# Reading an antibody interface, one swap at a time

Our target was the FAD-binding FR-type domain from the electron transfer subunit of a probable dihydroorotate dehydrogenase B (NAD(+)) of Methanothermobacter thermautotrophicus: NVPEVLEIKRIVEESESVKTFIFSWDFRREVRPGQFVMVWDFRDEKPMSVSLIDPVRSEIGISIRRVGEFTDRVHGLSEGDLLGIRGPYGRGFEL

And here is the antibody Fv we started from: VH: QVQLVQSGAEVKKPGASVKVSCKAFGYTFTDFLIHWVRQAPGQGLEWVGWIKPETGNTNYAQKFQGRVTMTRDTSISTAYMELSRLRSDDTAVYYCARLSNDYHGFGIWGQGTMVTVSS VL: DIQMTQSPSSVSASVGDRVTIACRASESVGGPLNWYQQRPGKAPQLLIYAAGYLESGVPSRFSGSGSGTDFTLTINSLQPEDFATYYCQQIYRSPWTFGGGTKLEIK

Predicted structure:
């Protein structure tokens, strides 16, 4: 089966080369700082760190730096476009 | 259950405007974008744009920039598409549509609203 | 913008035949390529998503394949109710665009 498909809720331009993609997230699936998700653009899948965790708004954010073909394609997407997400993975920060 | 119900057919003259409504039932209106797609008689499907009901934000196909306005009224779970300065080639069935819950594709469509533009 | 080109624009076939419809994207769209069926006077209905997955309730005689720029919809053992127009659509990147359609006529 495919990764869970999520709609890009909004995009924050952090810099000329970094965008944060915001998704709705059901926090029954725990997410901790320092964990990553696999981001799927329907061609390739790459690990990306979770950079925003907002349980109050039920949102997570994934910051992506434009460094190659995959990230160039993702940076070309808009609010309302879709990405696949698997995870979270990794230990995260404990404390 | 989940259903989109559109307003009735319209006949307009060139230069006029038309406003089509799309009322949502069976789900939380603010959770999904409402997309608009049109189809000229005997022709294919053409994406017009979307509105995000939660915020009122819109995204229009370039072809319609400056002539289309999408709005919504969340108190009655209704989206609207208004097209101005109508031309004969705007004659089409206008559909509202929503992605299926798993975001596979347009799984939910309104029944369509025929807009006829003639002199 | 990503242009979607369908071929053929129409096809005539008999009940029981195998029919294949092609869709080509002007640039690579990966997997989010959908197929819709539209019967006369009705709204389109989603048949296939992500190039090859059947939407719930769609008969197994429908299948999709392809990746990148070239995609196909195949109907095995054509039935009378399959008389309709078929559209591909990419939902890889906005604006989400449709192919021009393929009208399937029963001989």

Let me walk you around the site. The target's strands contributed Val5 through Lys9, Trp40, and Gly80 through Leu82. Loops added Asn1, Val2, Asp41 through Arg43, Ser78 and Glu79, and a helix supplied Arg73.

Antibody residues carry a VH or VL label, and numbering runs sequentially along each chain. All the structures and binding effects I describe were predicted by computer, and none was measured. Each trial was compared with the baseline, the best design up to that point.

## 1. VL P32Y and VL R93K

We began with a pair of swaps. VL Pro32, in CDR-L1, rested against target Phe42, and VL Arg93, in CDR-L3, against target Leu77.

The pair scored below the baseline. Yet VL Tyr32 reached target Asp41, Phe42 and Leu82, hydrogen bonding to the Leu82 backbone, and new packing appeared elsewhere. VL Lys93 only grazed the target. So added contacts did not guarantee a better prediction, and we cannot say which swap was responsible.

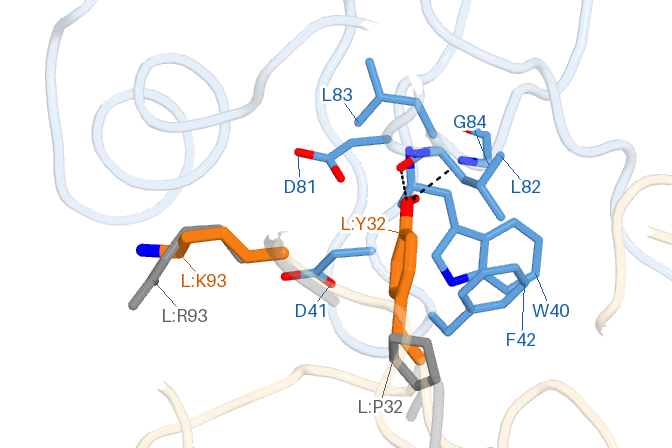
VL P32Y and R93K near target Asp41, Phe42, Asp81 and Leu82, with old side chains gray, new ones orange and target residues blue. In every panel, a dashed line is a polar contact in that particular model; some don't hold up in repeat predictions, and the text doesn't count them.

## 2. VL G30K

Next, lysine replaced VL Gly30, a CDR-L1 residue that just brushed target Phe42 and Arg43.

Predicted binding was sharply reduced, and the antibody could not be placed reliably on the target. Perhaps a long, positive side chain was unwelcome beside target Arg43, or perhaps the loop needed glycine's flexibility.

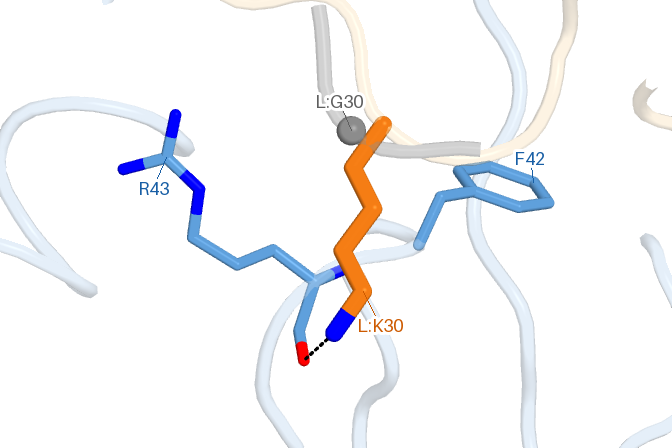
VL G30K with target Phe42 and Arg43.

## 3. VH L33Q

Over in CDR-H1, VH Leu33 lay against target Glu7. What would you expect from glutamine, which can donate a hydrogen bond?

It came out far behind in the prediction. VH Gln33 did form that bond, and it still touched target Glu7, so the contacts alone don't explain the drop. Possibly the bond failed to repay the cost of taking a polar amide out of water.

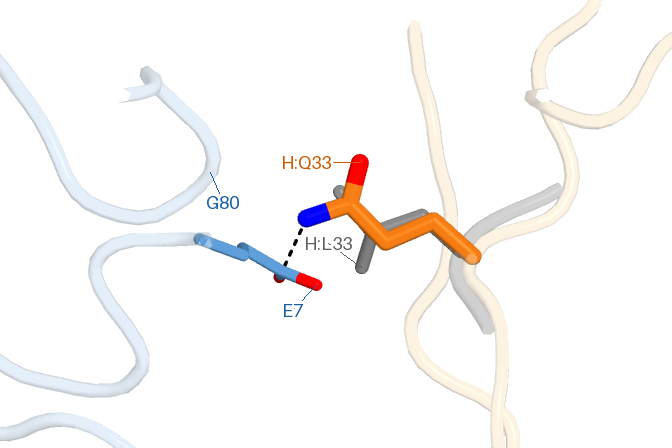
VH L33Q beside target Glu7 and Gly80.

## 4. VL G31L and VL S94R

Here two small residues grew. VL Gly31, in CDR-L1, shared a backbone-to-backbone hydrogen bond with target Phe42. VL Ser94, in CDR-L3, bonded to target Asp81 through both backbone and side chain.

This variant was expected to be a stronger binder, and both swaps entered the baseline. VL Leu31 settled against target Pro3 and Trp40, while VL Arg94 formed a salt bridge with target Asp81 and a hydrogen bond to Ser78. VH Asn57 and VH His104 also gained contacts, although VH Tyr103 left target Leu82 and VL Trp96 lost its bond to target Asp81. Hydrophobic packing and charge pairing could each have helped, but neither swap was tested alone.

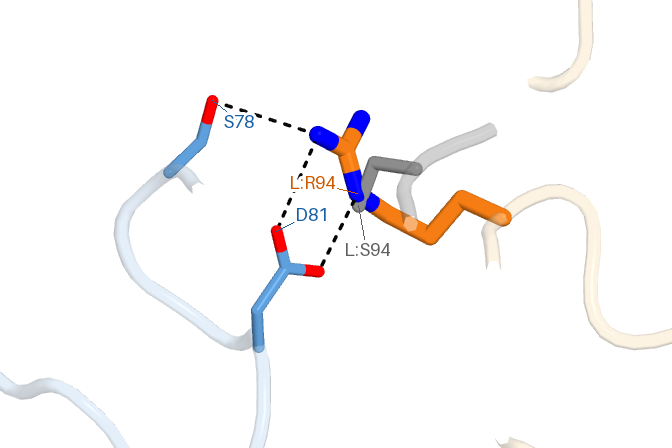
VL S94R with target Ser78 and Asp81.

## 5. VH W50L

In CDR-H2, VH Trp50 lay across target Glu79 and Gly80. This swap put leucine in its place.

The variant scored far below the baseline and yielded no trustworthy arrangement of the complex. Glycine leaves the backbone exposed, and my reading is that a broad, flat ring covered that stretch of the target in a way leucine could not.

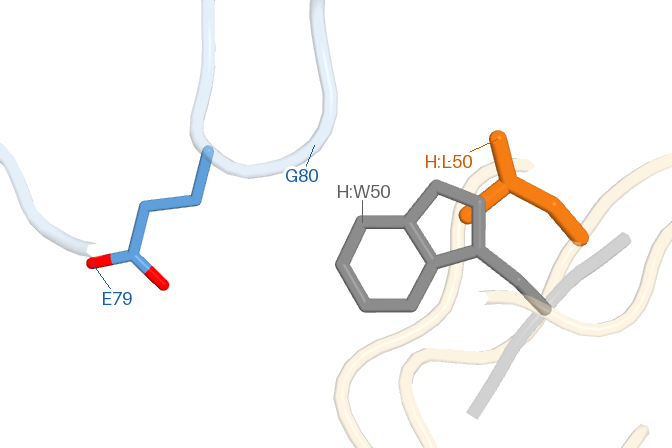
VH W50L alongside target Glu79 and Gly80.

## 6. VH D102N and VH Y103R

Now to CDR-H3, where two swaps made the loop more positive. VH Asp102 had only a glancing contact with target Val5, whereas VH Tyr103 lay along target Val5, Leu6 and Glu7.

Together they were predicted to weaken binding greatly. The position of the antibody became uncertain, leaving no new contacts to read. Losing the ring or shifting the charge might have done it, and this trial could not separate the two swaps.

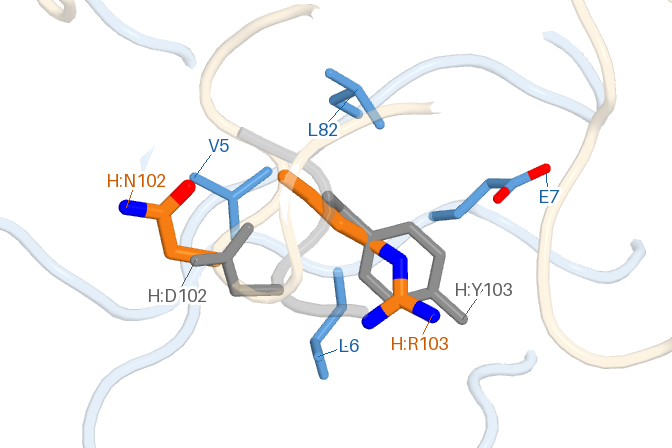
VH D102N and Y103R with target Val5, Leu6, Glu7 and Leu82.

## 7. VH Y103F

This swap removed just the hydroxyl from VH Tyr103, whose ring covered target Val5, Leu6 and Glu7.

Predicted binding was essentially unchanged, and the baseline kept tyrosine. VH Phe103 touched the same residues, which suggests that the hydroxyl contributed little.

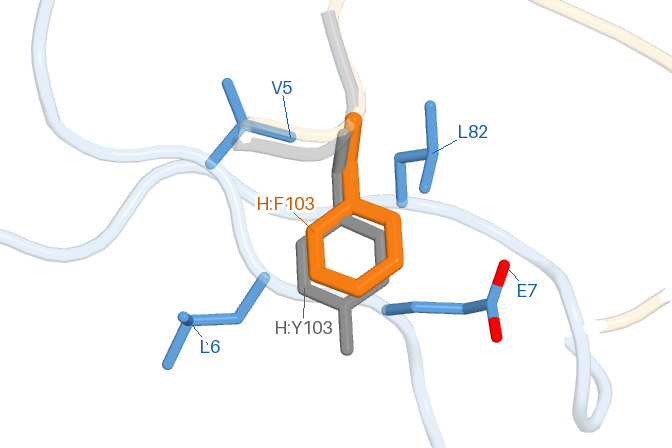
VH Y103F beside target Val5, Leu6, Glu7 and Leu82.

## 8. VL I91V and VL Y92F

In CDR-L3, VL Ile91 touched target Leu82, and VL Tyr92 leaned on target Phe42. The swaps trimmed a methyl group from the first and a hydroxyl from the second.

The pair came out far behind in the prediction, with no dependable model of the complex. Valine may have left a gap, or this hydroxyl may have mattered, since VL Tyr92 had hydrogen bonded to target Arg73 in the starting design. Either way, conservative swaps were not automatically safe.

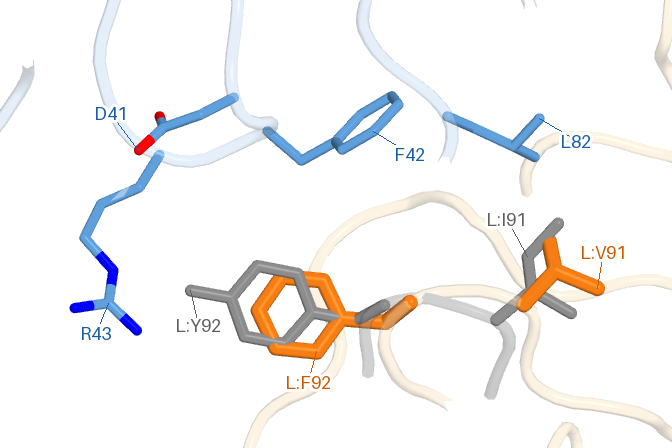
VL I91V and Y92F with target Asp41, Phe42, Arg43 and Leu82.

## 9. VH Y103R

We returned to VH Tyr103, on target Val5, Leu6 and Glu7. This time arginine went in alone.

Predicted binding was greatly reduced, and no clear binding geometry emerged. This swap was therefore enough to produce a drop like that in trial 6. You might have expected arginine to pair with target Glu7, but the strand apparently preferred an aromatic ring.

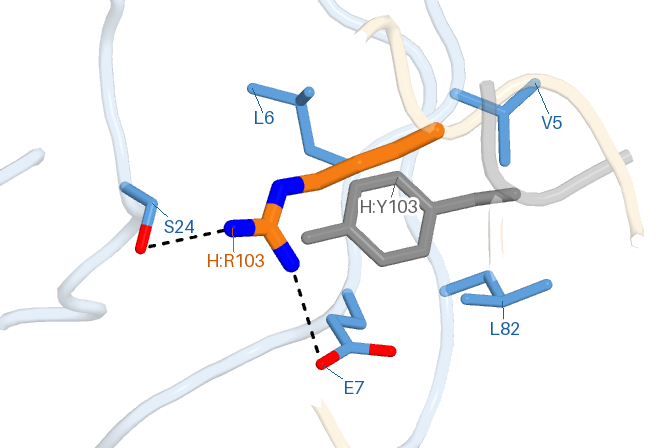
VH Y103R among target Val5, Leu6, Glu7, Ser24 and Leu82.

## 10. VL I91D

VL Ile91, the neighbor of target Leu82, was next exchanged for aspartate.

This was expected to be a much weaker binder, and its placement on the target was unresolved. A charge next to leucine was probably costly, and the shorter side chain may also have given up packing.

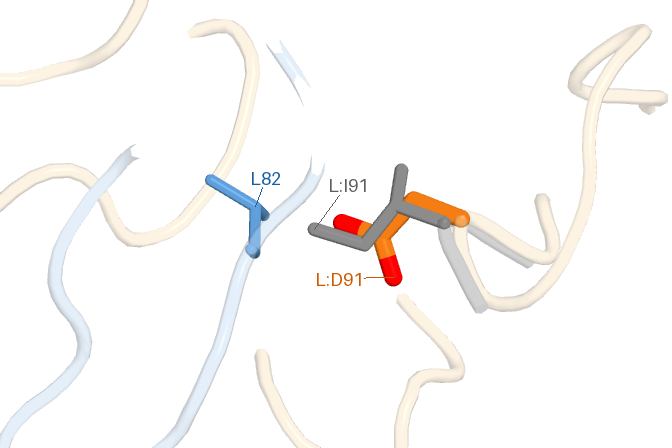
VL I91D near target Leu82, with the variant superimposed on the earlier design's pose.

## 11. VH K52R

VH Lys52, in CDR-H2, made a salt bridge with target Glu79 and a hydrogen bond to the backbone of target Lys9. Arginine offered the same charge in a different shape.

The swap was predicted to strengthen binding, and it joined the baseline. VH Arg52 bridged target Glu7 and Glu79, bonded to the Ile8 backbone, and lay against Lys9 and Glu79. Nearby, VH Glu54 gained a salt bridge with target Lys9. Arginine's wide guanidinium group likely let it serve both glutamates at once.

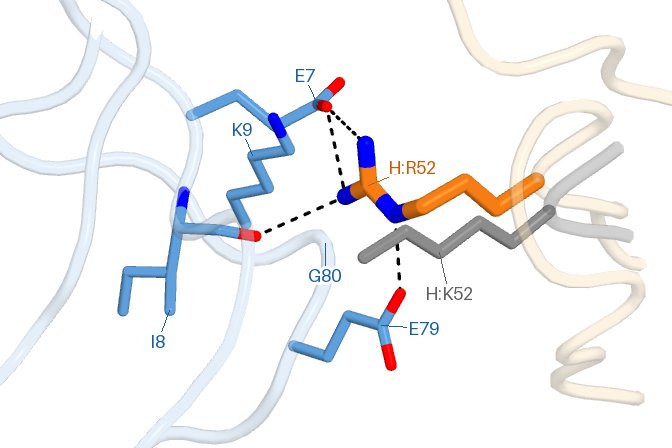
VH K52R with target Glu7, Ile8, Lys9 and Glu79.

## 12. VH Y103S and VL I91M

This trial involved both chains. Serine replaced VH Tyr103 over target Val5, Leu6 and Glu7, and methionine replaced VL Ile91 beside target Leu82.

The result scored far below the baseline. VH Ser103 held no consistent contact, VL Met91 merely skimmed target Leu82, and VL Trp96 lost its grip on that same leucine. New contacts from VH His104 and VL Leu31 evidently did not compensate. Lost hydrophobic packing seems the likely cause, though I can't divide it between the swaps.

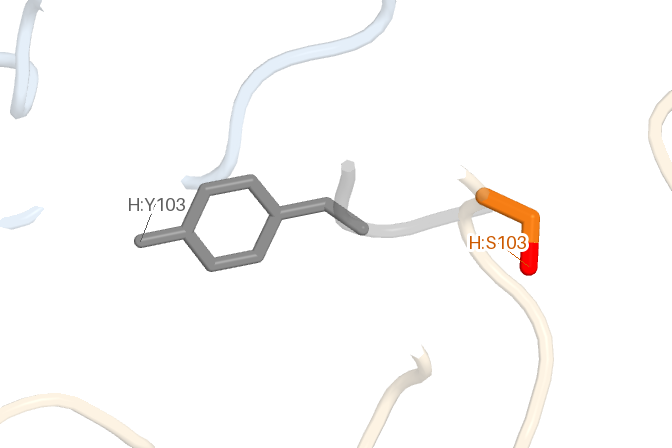
VH Y103S, with the old binder superimposed on the new pose and no target residue near enough to draw.

## 13. VL Y49F and VL W96M

VL Tyr49, a framework residue, was just within reach of target Val2, and VL Trp96, in CDR-L3, pressed against target Leu82. They became phenylalanine and methionine.

In the prediction, this variant fell far behind. VL Phe49 moved into closer contact with target Val2, but VL Met96 left target Leu82 and only brushed Gly80. VL Arg93 also ended up near target Arg43, positive against positive. Both the lost packing and that repulsion could have hurt.

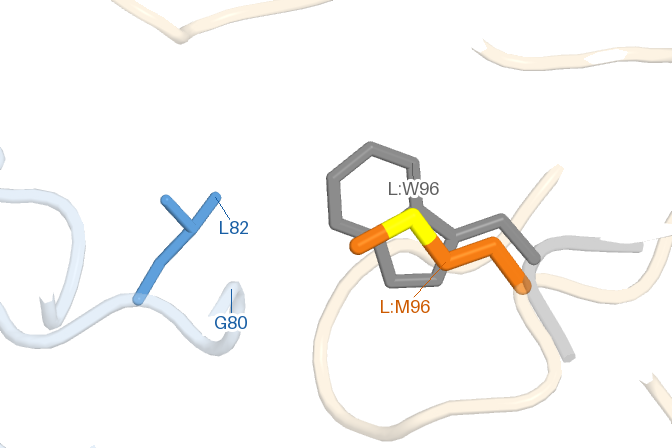
VL W96M with target Gly80 and Leu82.

## 14. VL Y49F

Then the framework swap was made alone, at the VL Tyr49 that faintly touched target Val2.

It scored about level with the baseline and was not kept. VL Phe49 again sat against target Val2, to no evident benefit. That points to VL W96M as the likely source of the loss in trial 13.

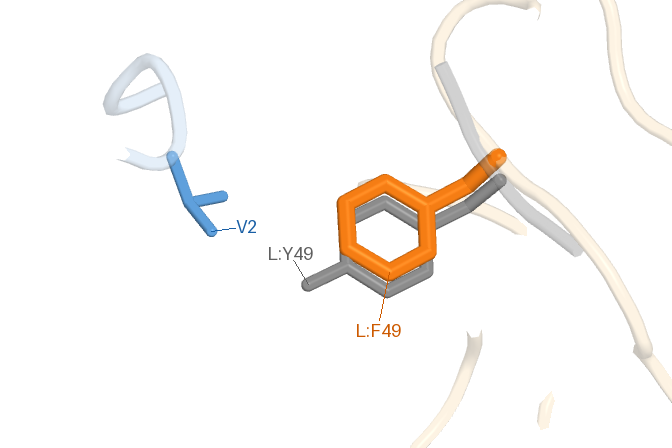
VL Y49F beside target Val2.

## 15. VH Y103E

What about a negative charge in place of VH Tyr103, along target Val5, Leu6 and Glu7?

Glutamate was predicted to weaken binding severely. VH Glu103 touched target Glu7 and hydrogen bonded to its backbone, but this brought like charges together, and the contacts with target Val5 and Leu6 were gone. Repulsion probably added to the cost of losing the ring.

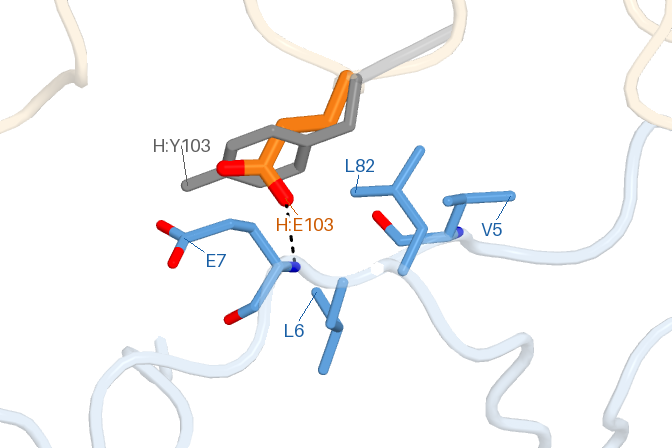
VH Y103E with target Val5, Leu6, Glu7 and Leu82.

## 16. VL P32A

Back in CDR-L1, VL Pro32 still rested on target Phe42. This time it became alanine.

Predicted binding was improved, and the swap was carried forward. VL Ala32 kept that contact, VL Leu31 gained a backbone-to-backbone hydrogen bond with target Phe42, and VH Leu99 reached target Leu82. Meanwhile VL Ile91 came away from target Leu82, and VL Tyr92 from target Phe42. Removing proline's constraint may have let the loop recover the backbone bond that VL Gly31 once made.

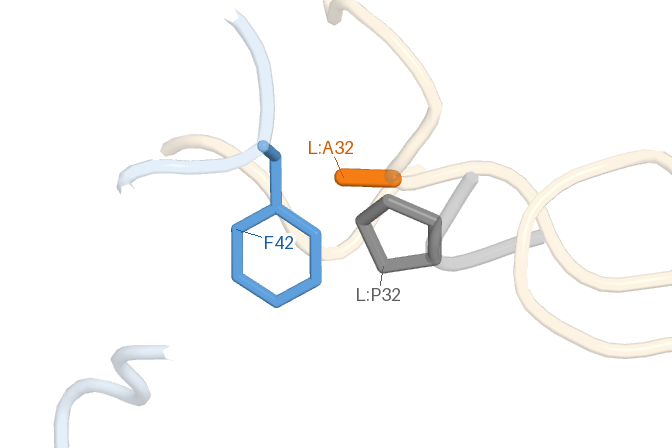
VL P32A next to target Phe42.

## 17. VL L31M

Next door, methionine replaced VL Leu31, which leaned on target Trp40 while its backbone bonded to target Phe42.

The prediction came out about even, so leucine stayed. VL Met31 preserved both interactions, presumably because a similarly sized hydrophobic side chain could do the same job.

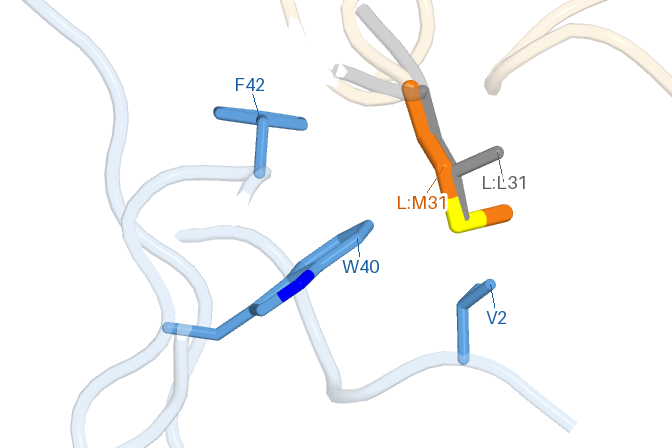
VL L31M with target Val2, Trp40 and Phe42.

## 18. VL A50V

In CDR-L2, VL Ala50 scarcely reached target Val2. Valine added some bulk there.

Predicted binding was effectively unchanged, and the baseline kept alanine. VL Val50 did make firmer contact with target Val2, but as in trial 14, extra packing on that residue seemed to be worth little.

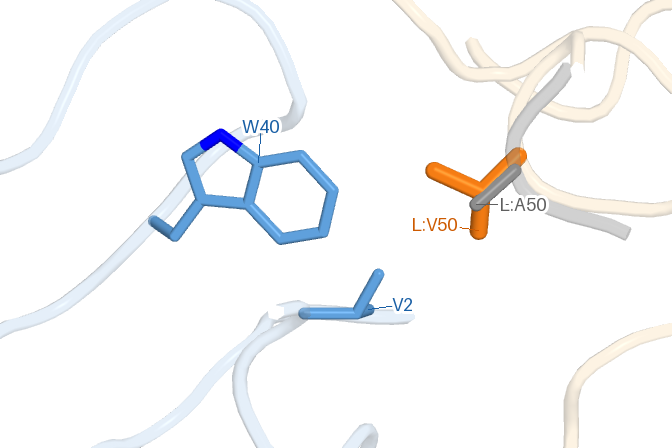
VL A50V near target Val2 and Trp40.

## What this target wants from a binder

The best design overall came from trial 16. It carried VH K52R with VL G31L, P32A and S94R, scored far above the start, and had a confidently predicted interface.

Here is its sequence: VH: QVQLVQSGAEVKKPGASVKVSCKAFGYTFTDFLIHWVRQAPGQGLEWVGWIRPETGNTNYAQKFQGRVTMTRDTSISTAYMELSRLRSDDTAVYYCARLSNDYHGFGIWGQGTMVTVSS VL: DIQMTQSPSSVSASVGDRVTIACRASESVGLALNWYQQRPGKAPQLLIYAAGYLESGVPSRFSGSGSGTDFTLTINSLQPEDFATYYCQQIYRRPWTFGGGTKLEIK

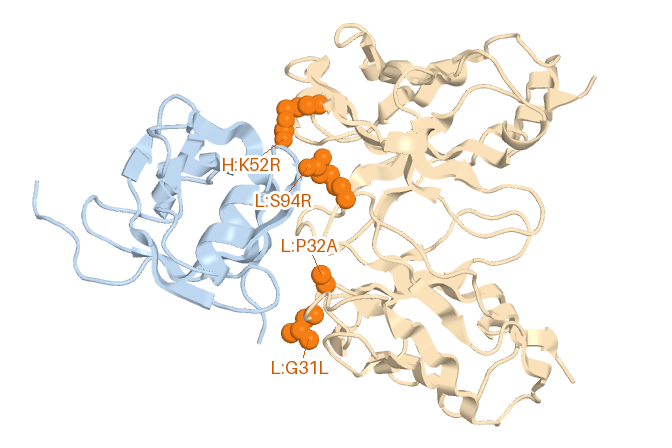
The whole final complex, with the target pale blue, the binder pale orange and the side chains that differ from the start as orange spheres.

So what should you take home? First, the predictions favored aromatic rings on the target's strands: tyrosine or phenylalanine at VH 103 over target Val5 and Glu7, tryptophan at VH 50 over target Gly80 and the adjoining Glu79, and probably tryptophan at VL 96 against target Leu82.

Second, they favored arginine facing the acids, at VH 52 between target Glu7 and Glu79 and, on the evidence of a paired swap, at VL 94 beside target Asp81. At VH 33, however, leucine was much preferred to glutamine, even next to target Glu7.

Third, around target Trp40 and Phe42, they favored glycine at VL 30, leucine or methionine at VL 31, and alanine at VL 32, with the loop's backbone bonded to the target's.

The predictions argued against charge at VH 103, aspartate at VL 91, lysine at VL 30, shrinking either tryptophan, and trimming VL Ile91 and VL Tyr92 together. Whether any of these antibodies really binds remains a question for experiment.